The target was the arabinose operon regulatory protein from Myroides, possibly a single domain of it. Its site was a largely helical surface where hydrophobic side chains lay among charged ones.

Target sequence: MEVKQHTIRSIVQDRGLDLQQAIYISKHTKEIENYFAKHPHVINAFVIGLCIGGHAKIKVDLVEHTIQRGSLISLVPNAIVYPITVSEDIEIHSLMFSFDFITTSVSLFNTTLLETLRQQYVIDLDDTQLELLGDLYQATSKYHYSAHPIAEVQTHLFSALLLEIQGVYVHANKNTKAESRYEHLTKLFFALLYKHFKAERALQFYADQLCVTPQHLSTVIRTVTKHTLSYWISEMVILYSKSLLKTTSLTSKEIAAELNFAEPTLFSRFFKKNTGMTPNEYRKE

Starting minibinder, 85 residues: RRLTRSEGDMLIYDFYYLYVRRFDDEEKRFLLNLFREFRREFRGDSDRLIEMDEFERFIRRFFSRNGSRRFSDETLRRLLDFIRN

A model of the two together, with the target as the first chain:
């Protein structure tokens, strides 16, 4: 049983666009409005969002972010995005691309781009950065949708846009405080959690992977996040379950199997305990 | 067991991200070359299916052909373990 995910192809087909391309750039915010629905979505693409108006609160994997004019959003494939609140006047420029697009361009395929796209999901731009990035986006979008775009010019324009985004993230990273040892271990824990949560729920597994004692890992996570490891593991399982319930037709039995619950009733009880609703009630909401 | 090419891309990217702090610039370039060579080996649609042992054999061949004295069997072992889990 395979999990259905949002892909560039599925996004394009949902809009009725003719794209066999490895990259998509929105003309209008309405083109992506289905992804503003207030439930978790799994995104199987790189996504860059630039908020030019309105405001939102979103959760990316397990972290909440406030989105406003000048917010730049970077998502990597398999991120779970949950729009919690979205203003009626939200305006977002959206760029979506695959590994295929990155790897076909020598100028894009470097360590800095791949690192920076994952370091911070959301940063806030100053007015100069917002104006320049907005101008690059509009020029790229206008050319992409012109009558007879030259493929090499399109690629260079997309590359220039992505390189500017990389530079903005590199600048933002230099302004961040030095990461403590505790904060670093916490970041590594969440990276492992996002990969392993479907099958591995024991503290010992994560501690072993990080080469620390379970007691030390537990202390670090509670100190940095104010929550237990068990809390975060449950939150990740719930977030993914919610995405499956809203974006697929998988039964509770199939979701339980996907998440390696021994019995469907164990999943249903877990879900109700953590959300206050049965899986069926949540799907219908 | 099988994976899509897109899943293979993500496994290599996740491994790189999790362990990049431990690598010098040459090691980083080596792993980015692994990513480039993976795509050359497994051309086609992102949903192309790849057998897990085929993927593991590719990884082992890449390390054998392109490995320097700077990459230990430990890095290969870690990557293969990461892929399997």

Binder helix 1 lay across target Phe99, Leu114 and Arg118, helix 2 covered the target loop around Phe109, and helix 4 reached target Lys195. All structures and binding outcomes here were computed, and none was measured. Each variant was compared with its parent, the best design at that point.

## Variant 1: Arg36Leu and Arg39Phe

In helix 2, Arg36 rested on target Phe109, while Arg39 touched target Phe99, salt-bridged to Asp100 and hydrogen-bonded to Thr103. Predicted binding was essentially unchanged, and the parent stayed. Leu36 still met target Phe109, and Phe39 lay against target Asp100 and Thr104, suggesting that packing could substitute for the lost polar bonds.

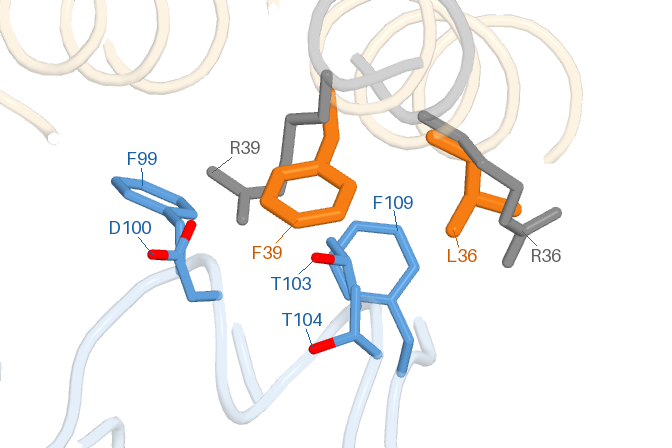
Arg36Leu and Arg39Phe near target Asp100, Thr103 and Phe109, with old side chains gray, new ones orange and target residues blue. Throughout, dashed lines are the polar contacts of just the one model drawn; some don't hold up in repeat predictions, and the text doesn't count them.

## Variant 2: Asp9Tyr and Arg57Asp

Asp9 in helix 1 touched target Phe99, whereas Arg57 in helix 3 had no lasting contact. The pair was predicted to boost binding greatly and became the parent. Tyr9 stayed against target Phe99 and hydrogen-bonded to Asp100, which lost its salt bridge to binder Arg39. Asp57 made no stable contact, so the likelier cause, though not isolated, was replacing a carboxylate near an acidic residue with an aromatic hydrogen-bond donor.

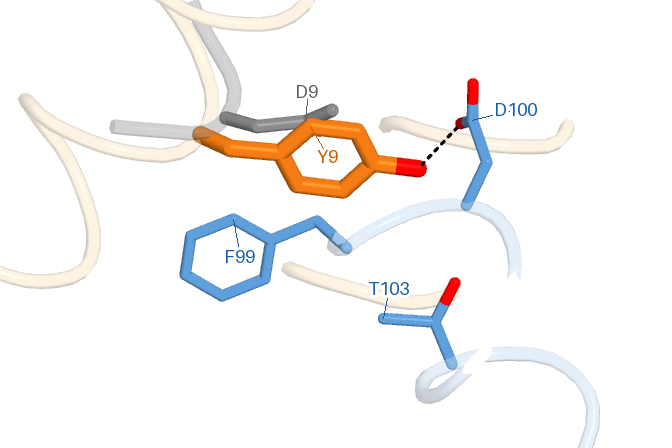
Asp9Tyr beside target Phe99, Asp100 and Thr103.

## Variant 3: Tyr9Leu and Leu18Ile

Tyr9 engaged target Phe99 and Asp100, and Leu18, further along helix 1, met target Leu188 and Leu192. This variant was expected to be a much weaker binder. Leu9 kept both neighbors without the hydrogen bond, and Ile18 traded target Leu188 for Ala191. Binder Tyr13 and Tyr16 also lost hydrogen bonds, so either change may have unsettled the helix.

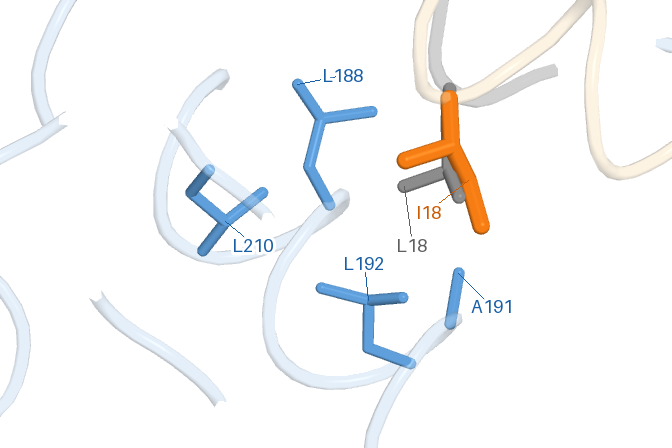
Leu18Ile among target Leu188, Ala191 and Leu192.

## Variant 4: Leu32Gln and Phe82Met

Leu32 in helix 2 contacted target Phe109, Asn110 and Thr111, and Phe82 in helix 4 leaned on target Lys195. Predicted binding was reduced. Gln32 lost target Asn110, while Met82 still reached target Lys195. A polar amide probably suited the aromatic neighbor less than leucine did, although removing the ring at binder position 82 may also have mattered.

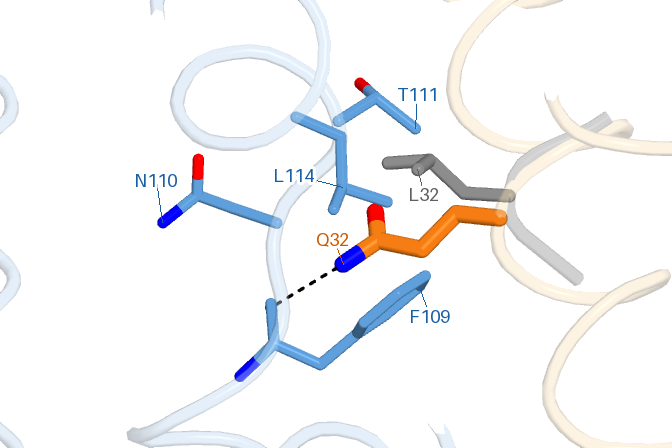
Leu32Gln with target Phe109, Asn110, Thr111 and Leu114.

## Variant 5: Ser6Leu and Ser46Glu

Ser6 in helix 1 hydrogen-bonded to target Asn44, and Ser46, in a loop, grazed target Arg9. Expected to be a stronger binder, this variant became the parent. Leu6 nestled against target Asn44, Pro77 and Phe99. Glu46 remained peripheral, but neighboring Asp47 gained a salt bridge to target Arg9. Added hydrophobic burial plausibly outweighed the lost hydrogen bond, perhaps helped by that bridge.

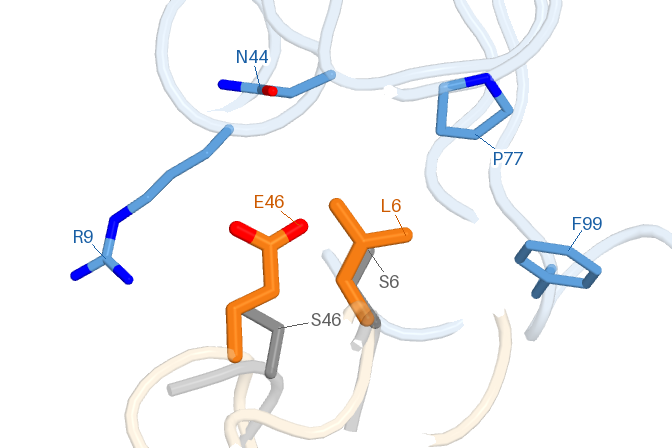
Ser6Leu and Ser46Glu with target Arg9, Asn44, Pro77 and Phe99.

## Variant 6: Tyr13Phe and Asp45Pro

Tyr13 in helix 1 sat among target Phe46, Val76, Phe99, Leu114 and Arg118, hydrogen-bonding to the Leu114 backbone. Binder loop residue Asp45 had no regular partner. The changes left predicted binding about level and were not kept. Phe13 lost the hydrogen bond and target Phe46 but retained the rest, and Pro45 brushed target Arg9. The ring therefore seemed more important than its hydroxyl.

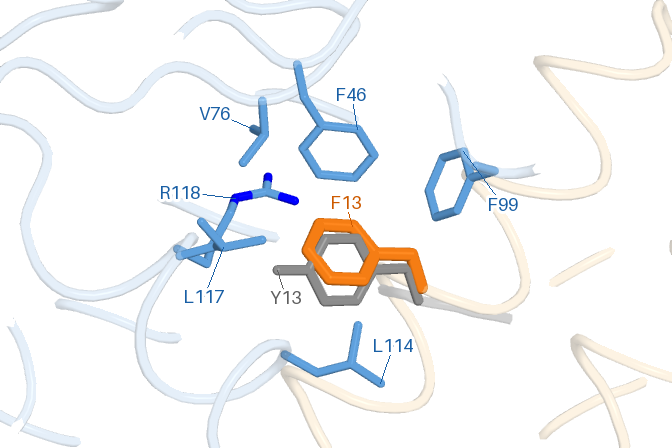
Tyr13Phe amid target Phe46, Val76, Phe99, Leu114 and Arg118.

## Variant 7: Tyr9Leu and Asp14Tyr

In helix 1, Tyr9 contacted target Phe99 and Asp100, while Asp14 salt-bridged to target Arg118 and touched Lys195. Together the changes were predicted to diminish binding sharply. The binder could not be placed reliably, leaving its contacts unknown. Neither the hydrogen bond at position 9 nor the charge pair at 14 could have survived, which may explain the result.

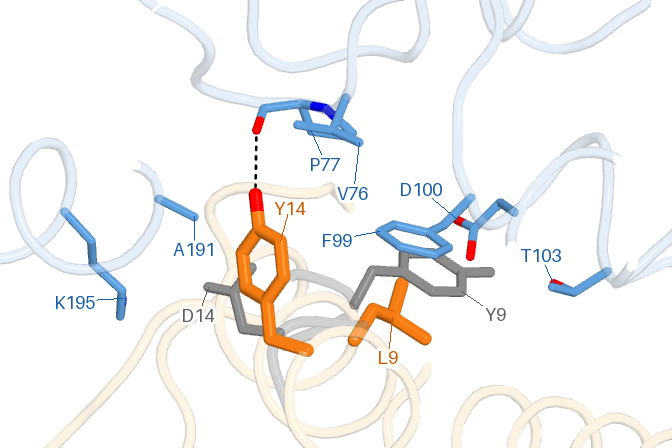
Tyr9Leu and Asp14Tyr with target Phe99, Asp100 and Lys195.

## Variant 8: Arg5Lys and Arg29Gln

Arg5 in helix 1 formed a salt bridge with target Asp100, and Arg29 in helix 2 scarcely reached target Thr111. Predicted binding held roughly steady, so the parent remained. Lys5 preserved the bridge and Gln29 stayed marginal, as might be expected of a conserved charge and a peripheral change. Binder Asp47 lost its bridge to target Arg9, hinting that this pairing was dispensable.

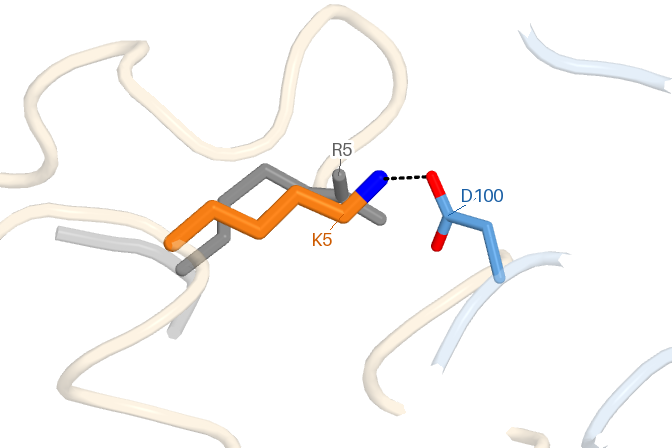
Arg5Lys next to target Asp100.

## Variant 9: Leu11Ala and Tyr16Val

On helix 1, Leu11 skimmed target Lys195, while Tyr16 lay against target Leu114 and hydrogen-bonded to Glu115. The variant was expected to bind about as well as the parent and was set aside. Ala11 remained marginal, and Val16 had no persistent contact. Target Glu115 exchanged its salt bridge with binder Lys28 for one with Arg21 and met binder Tyr17, so neighbors may have compensated.

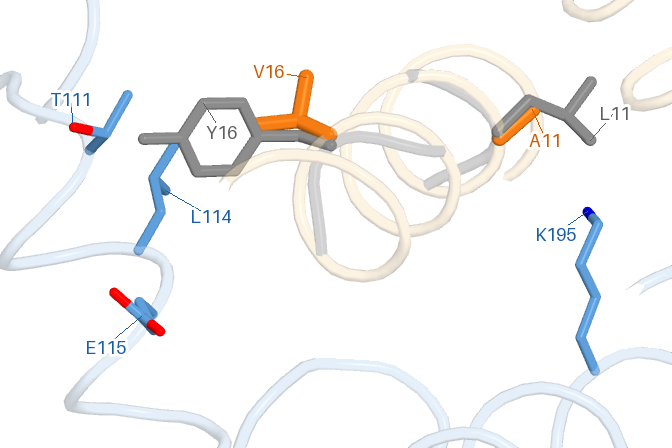
Leu11Ala and Tyr16Val with target Leu114, Glu115 and Lys195.

## Variant 10: Phe35Asn and Glu46Lys

Phe35 in helix 2 fitted against target Phe99, Phe109 and Leu114, while binder Glu46 lightly touched target Arg9. Predicted binding was greatly reduced, and no dependable complex emerged. Putting a small polar residue into a hydrophobic cluster was the likelier cause, though a positive charge near target Arg9 could have contributed.

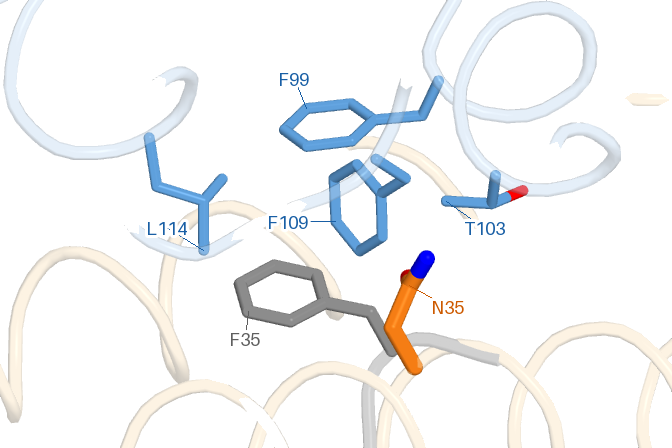
Phe35Asn, overlaid on the parent's pose, with target Phe99, Phe109 and Leu114.

## Variant 11: Arg5Tyr and Tyr16His

Arg5 paired with target Asp100, and Tyr16 contacted target Leu114 and Glu115. Little difference in binding was predicted, and the parent was retained. Tyr5 hydrogen-bonded to target Asp100, His16 found no consistent partner, and binder Glu46 gained a salt bridge to target Arg9. Neither the charge at position 5 nor the tyrosine at 16 appeared essential.

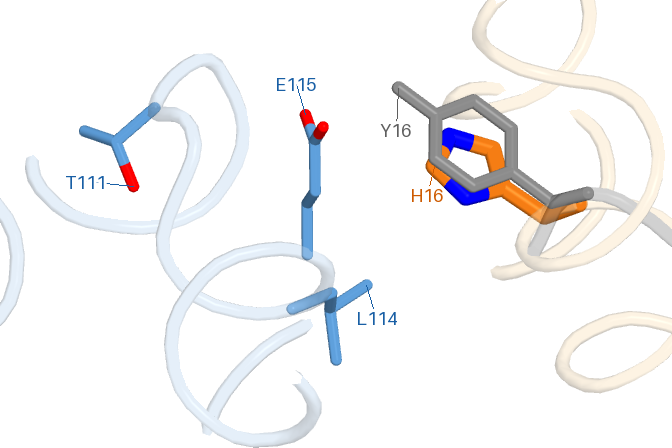
Tyr16His near target Thr111, Leu114 and Glu115.

## Variant 12: Met10Ala and Phe82Ile

Met10 in helix 1 covered target Pro77 and Phe99, and Phe82 rested against target Lys195. A weaker binder was expected from this pair. Ala10 only grazed target Asn78 and Phe99, and Ile82 just reached target His196. Both smaller side chains gave up packing, the probable cost, but their shares could not be separated.

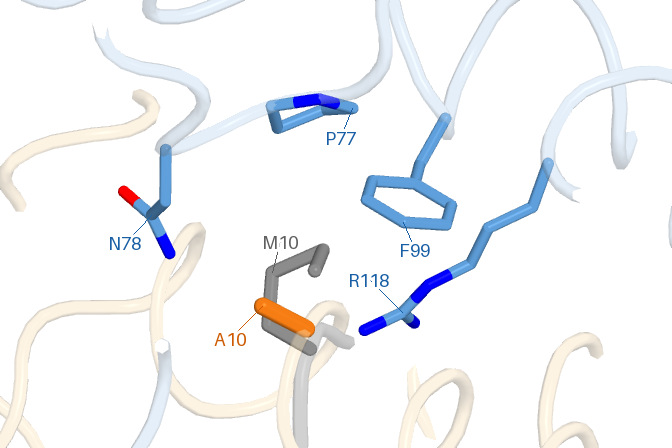
Met10Ala beside target Pro77, Asn78 and Phe99.

## Variant 13: Arg5Trp and Leu32Gly

Arg5 bridged to target Asp100, and Leu32 in this parent touched target Phe109, Asn110 and Leu114. These changes were predicted to diminish binding severely, and the binder's placement was uncertain. Since position 5 had tolerated lysine and tyrosine, suspicion fell on glycine, which removes hydrophobic bulk and tends to destabilize helices. A poor fit for tryptophan remained possible.

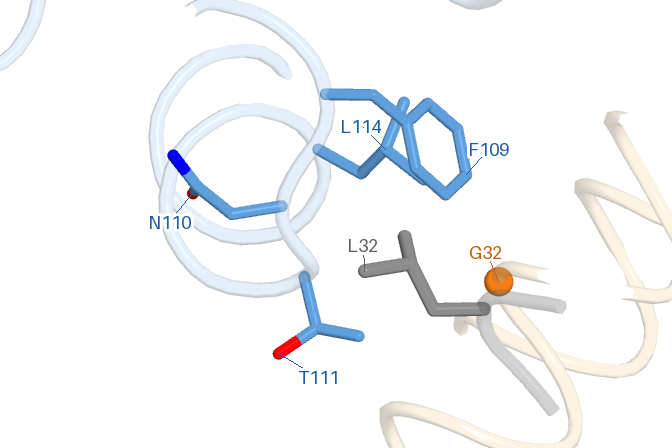
Leu32Gly with target Phe109, Asn110 and Leu114.

## Variant 14: Leu18Ile and Arg39Met

Leu18 met target Leu188 and Leu192, and Arg39 now lay against target Thr104. Predicted binding was strongly reduced. Ile18 again traded target Leu188 for Ala191, and Met39 contacted target Phe99, Asp100 and Thr103. Binder Leu6 and Met10 lost target Phe99, and Tyr9 lost its hydrogen bond. Both variants containing Ile18 fared badly, suggesting that its branching near the backbone disturbed helix 1, although it was never tried alone.

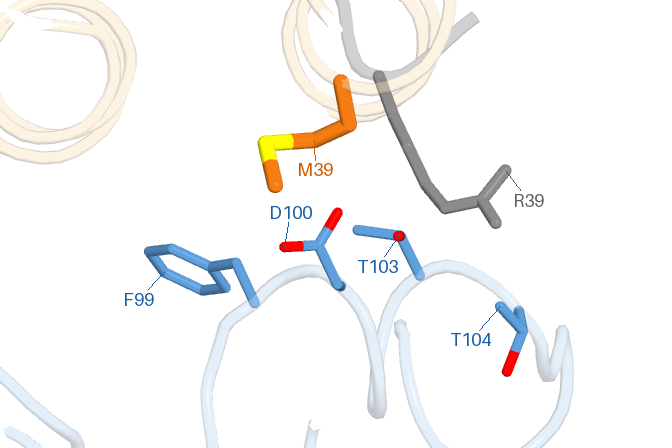
Arg39Met near target Phe99, Asp100, Thr103 and Thr104.

## Variant 15: Tyr9Arg and Asp14Tyr

Tyr9 engaged target Phe99 and Asp100, and Asp14 engaged target Arg118 and Lys195. The variant was expected to be a far weaker binder, and it gave no trustworthy arrangement from which to read contacts. As in variant 7, removing an acid from beside basic target residues was a plausible cause, but Tyr9 was replaced both times too.

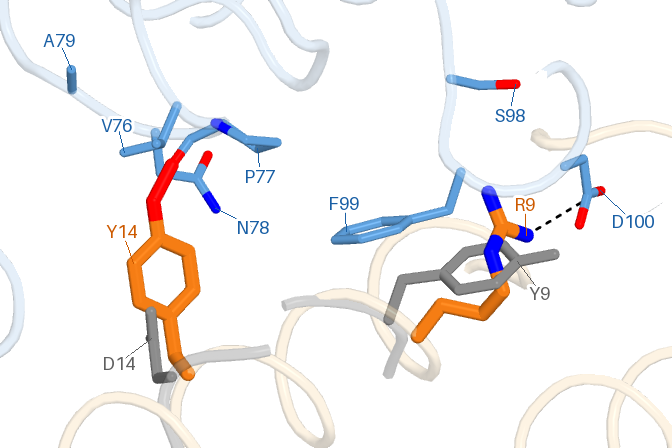
Tyr9Arg and Asp14Tyr with target Val76, Pro77, Phe99 and Asp100.

## Final design

Variant 5 was the best overall. It carried Ser6Leu, Asp9Tyr, Ser46Glu and Arg57Asp, had a confidently modelled interface, and showed greatly improved predicted binding over the start.

Final sequence: RRLTRLEGYMLIYDFYYLYVRRFDDEEKRFLLNLFREFRREFRGDEDRLIEMDEFEDFIRRFFSRNGSRRFSDETLRRLLDFIRN

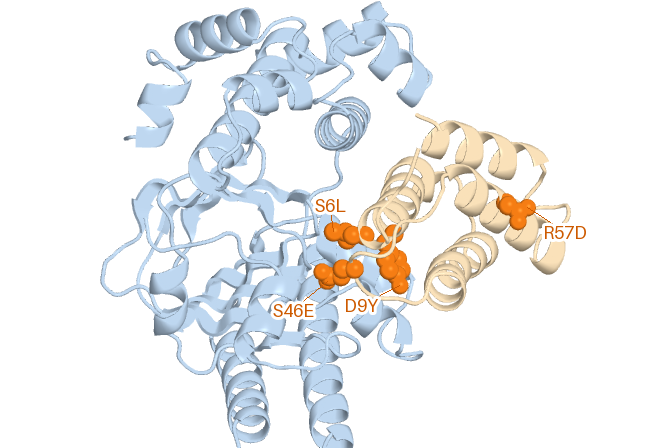
The final complex, with the target pale blue, the binder pale orange and side chains that differ from the start as orange spheres.

## What the predictions favored

The predictions favored surrounding target Phe99 and its hydrophobic neighbors with sizeable nonpolar or aromatic groups: binder Leu6, Tyr9, Met10 and either tyrosine or phenylalanine at 13, with Leu32 and Phe35 covering target Phe109 and Leu114. Tyr9 also offered a hydrogen bond to target Asp100. Across the site, the favored design kept an acid at 14 for target Arg118, leucine at 18 for target Leu188 and Leu192, and phenylalanine at 82 for target Lys195. Because changes came in pairs, these individual preferences remained inferences.

Binder positions 5, 11, 16, 29, 36 and 45 tolerated the replacements seen in the neutral variants, and several polar contacts appeared exchangeable. The predictions argued against small or polar residues at 32 and 35, shrinking 10 or 82, isoleucine at 18, and giving up Tyr9 or Asp14.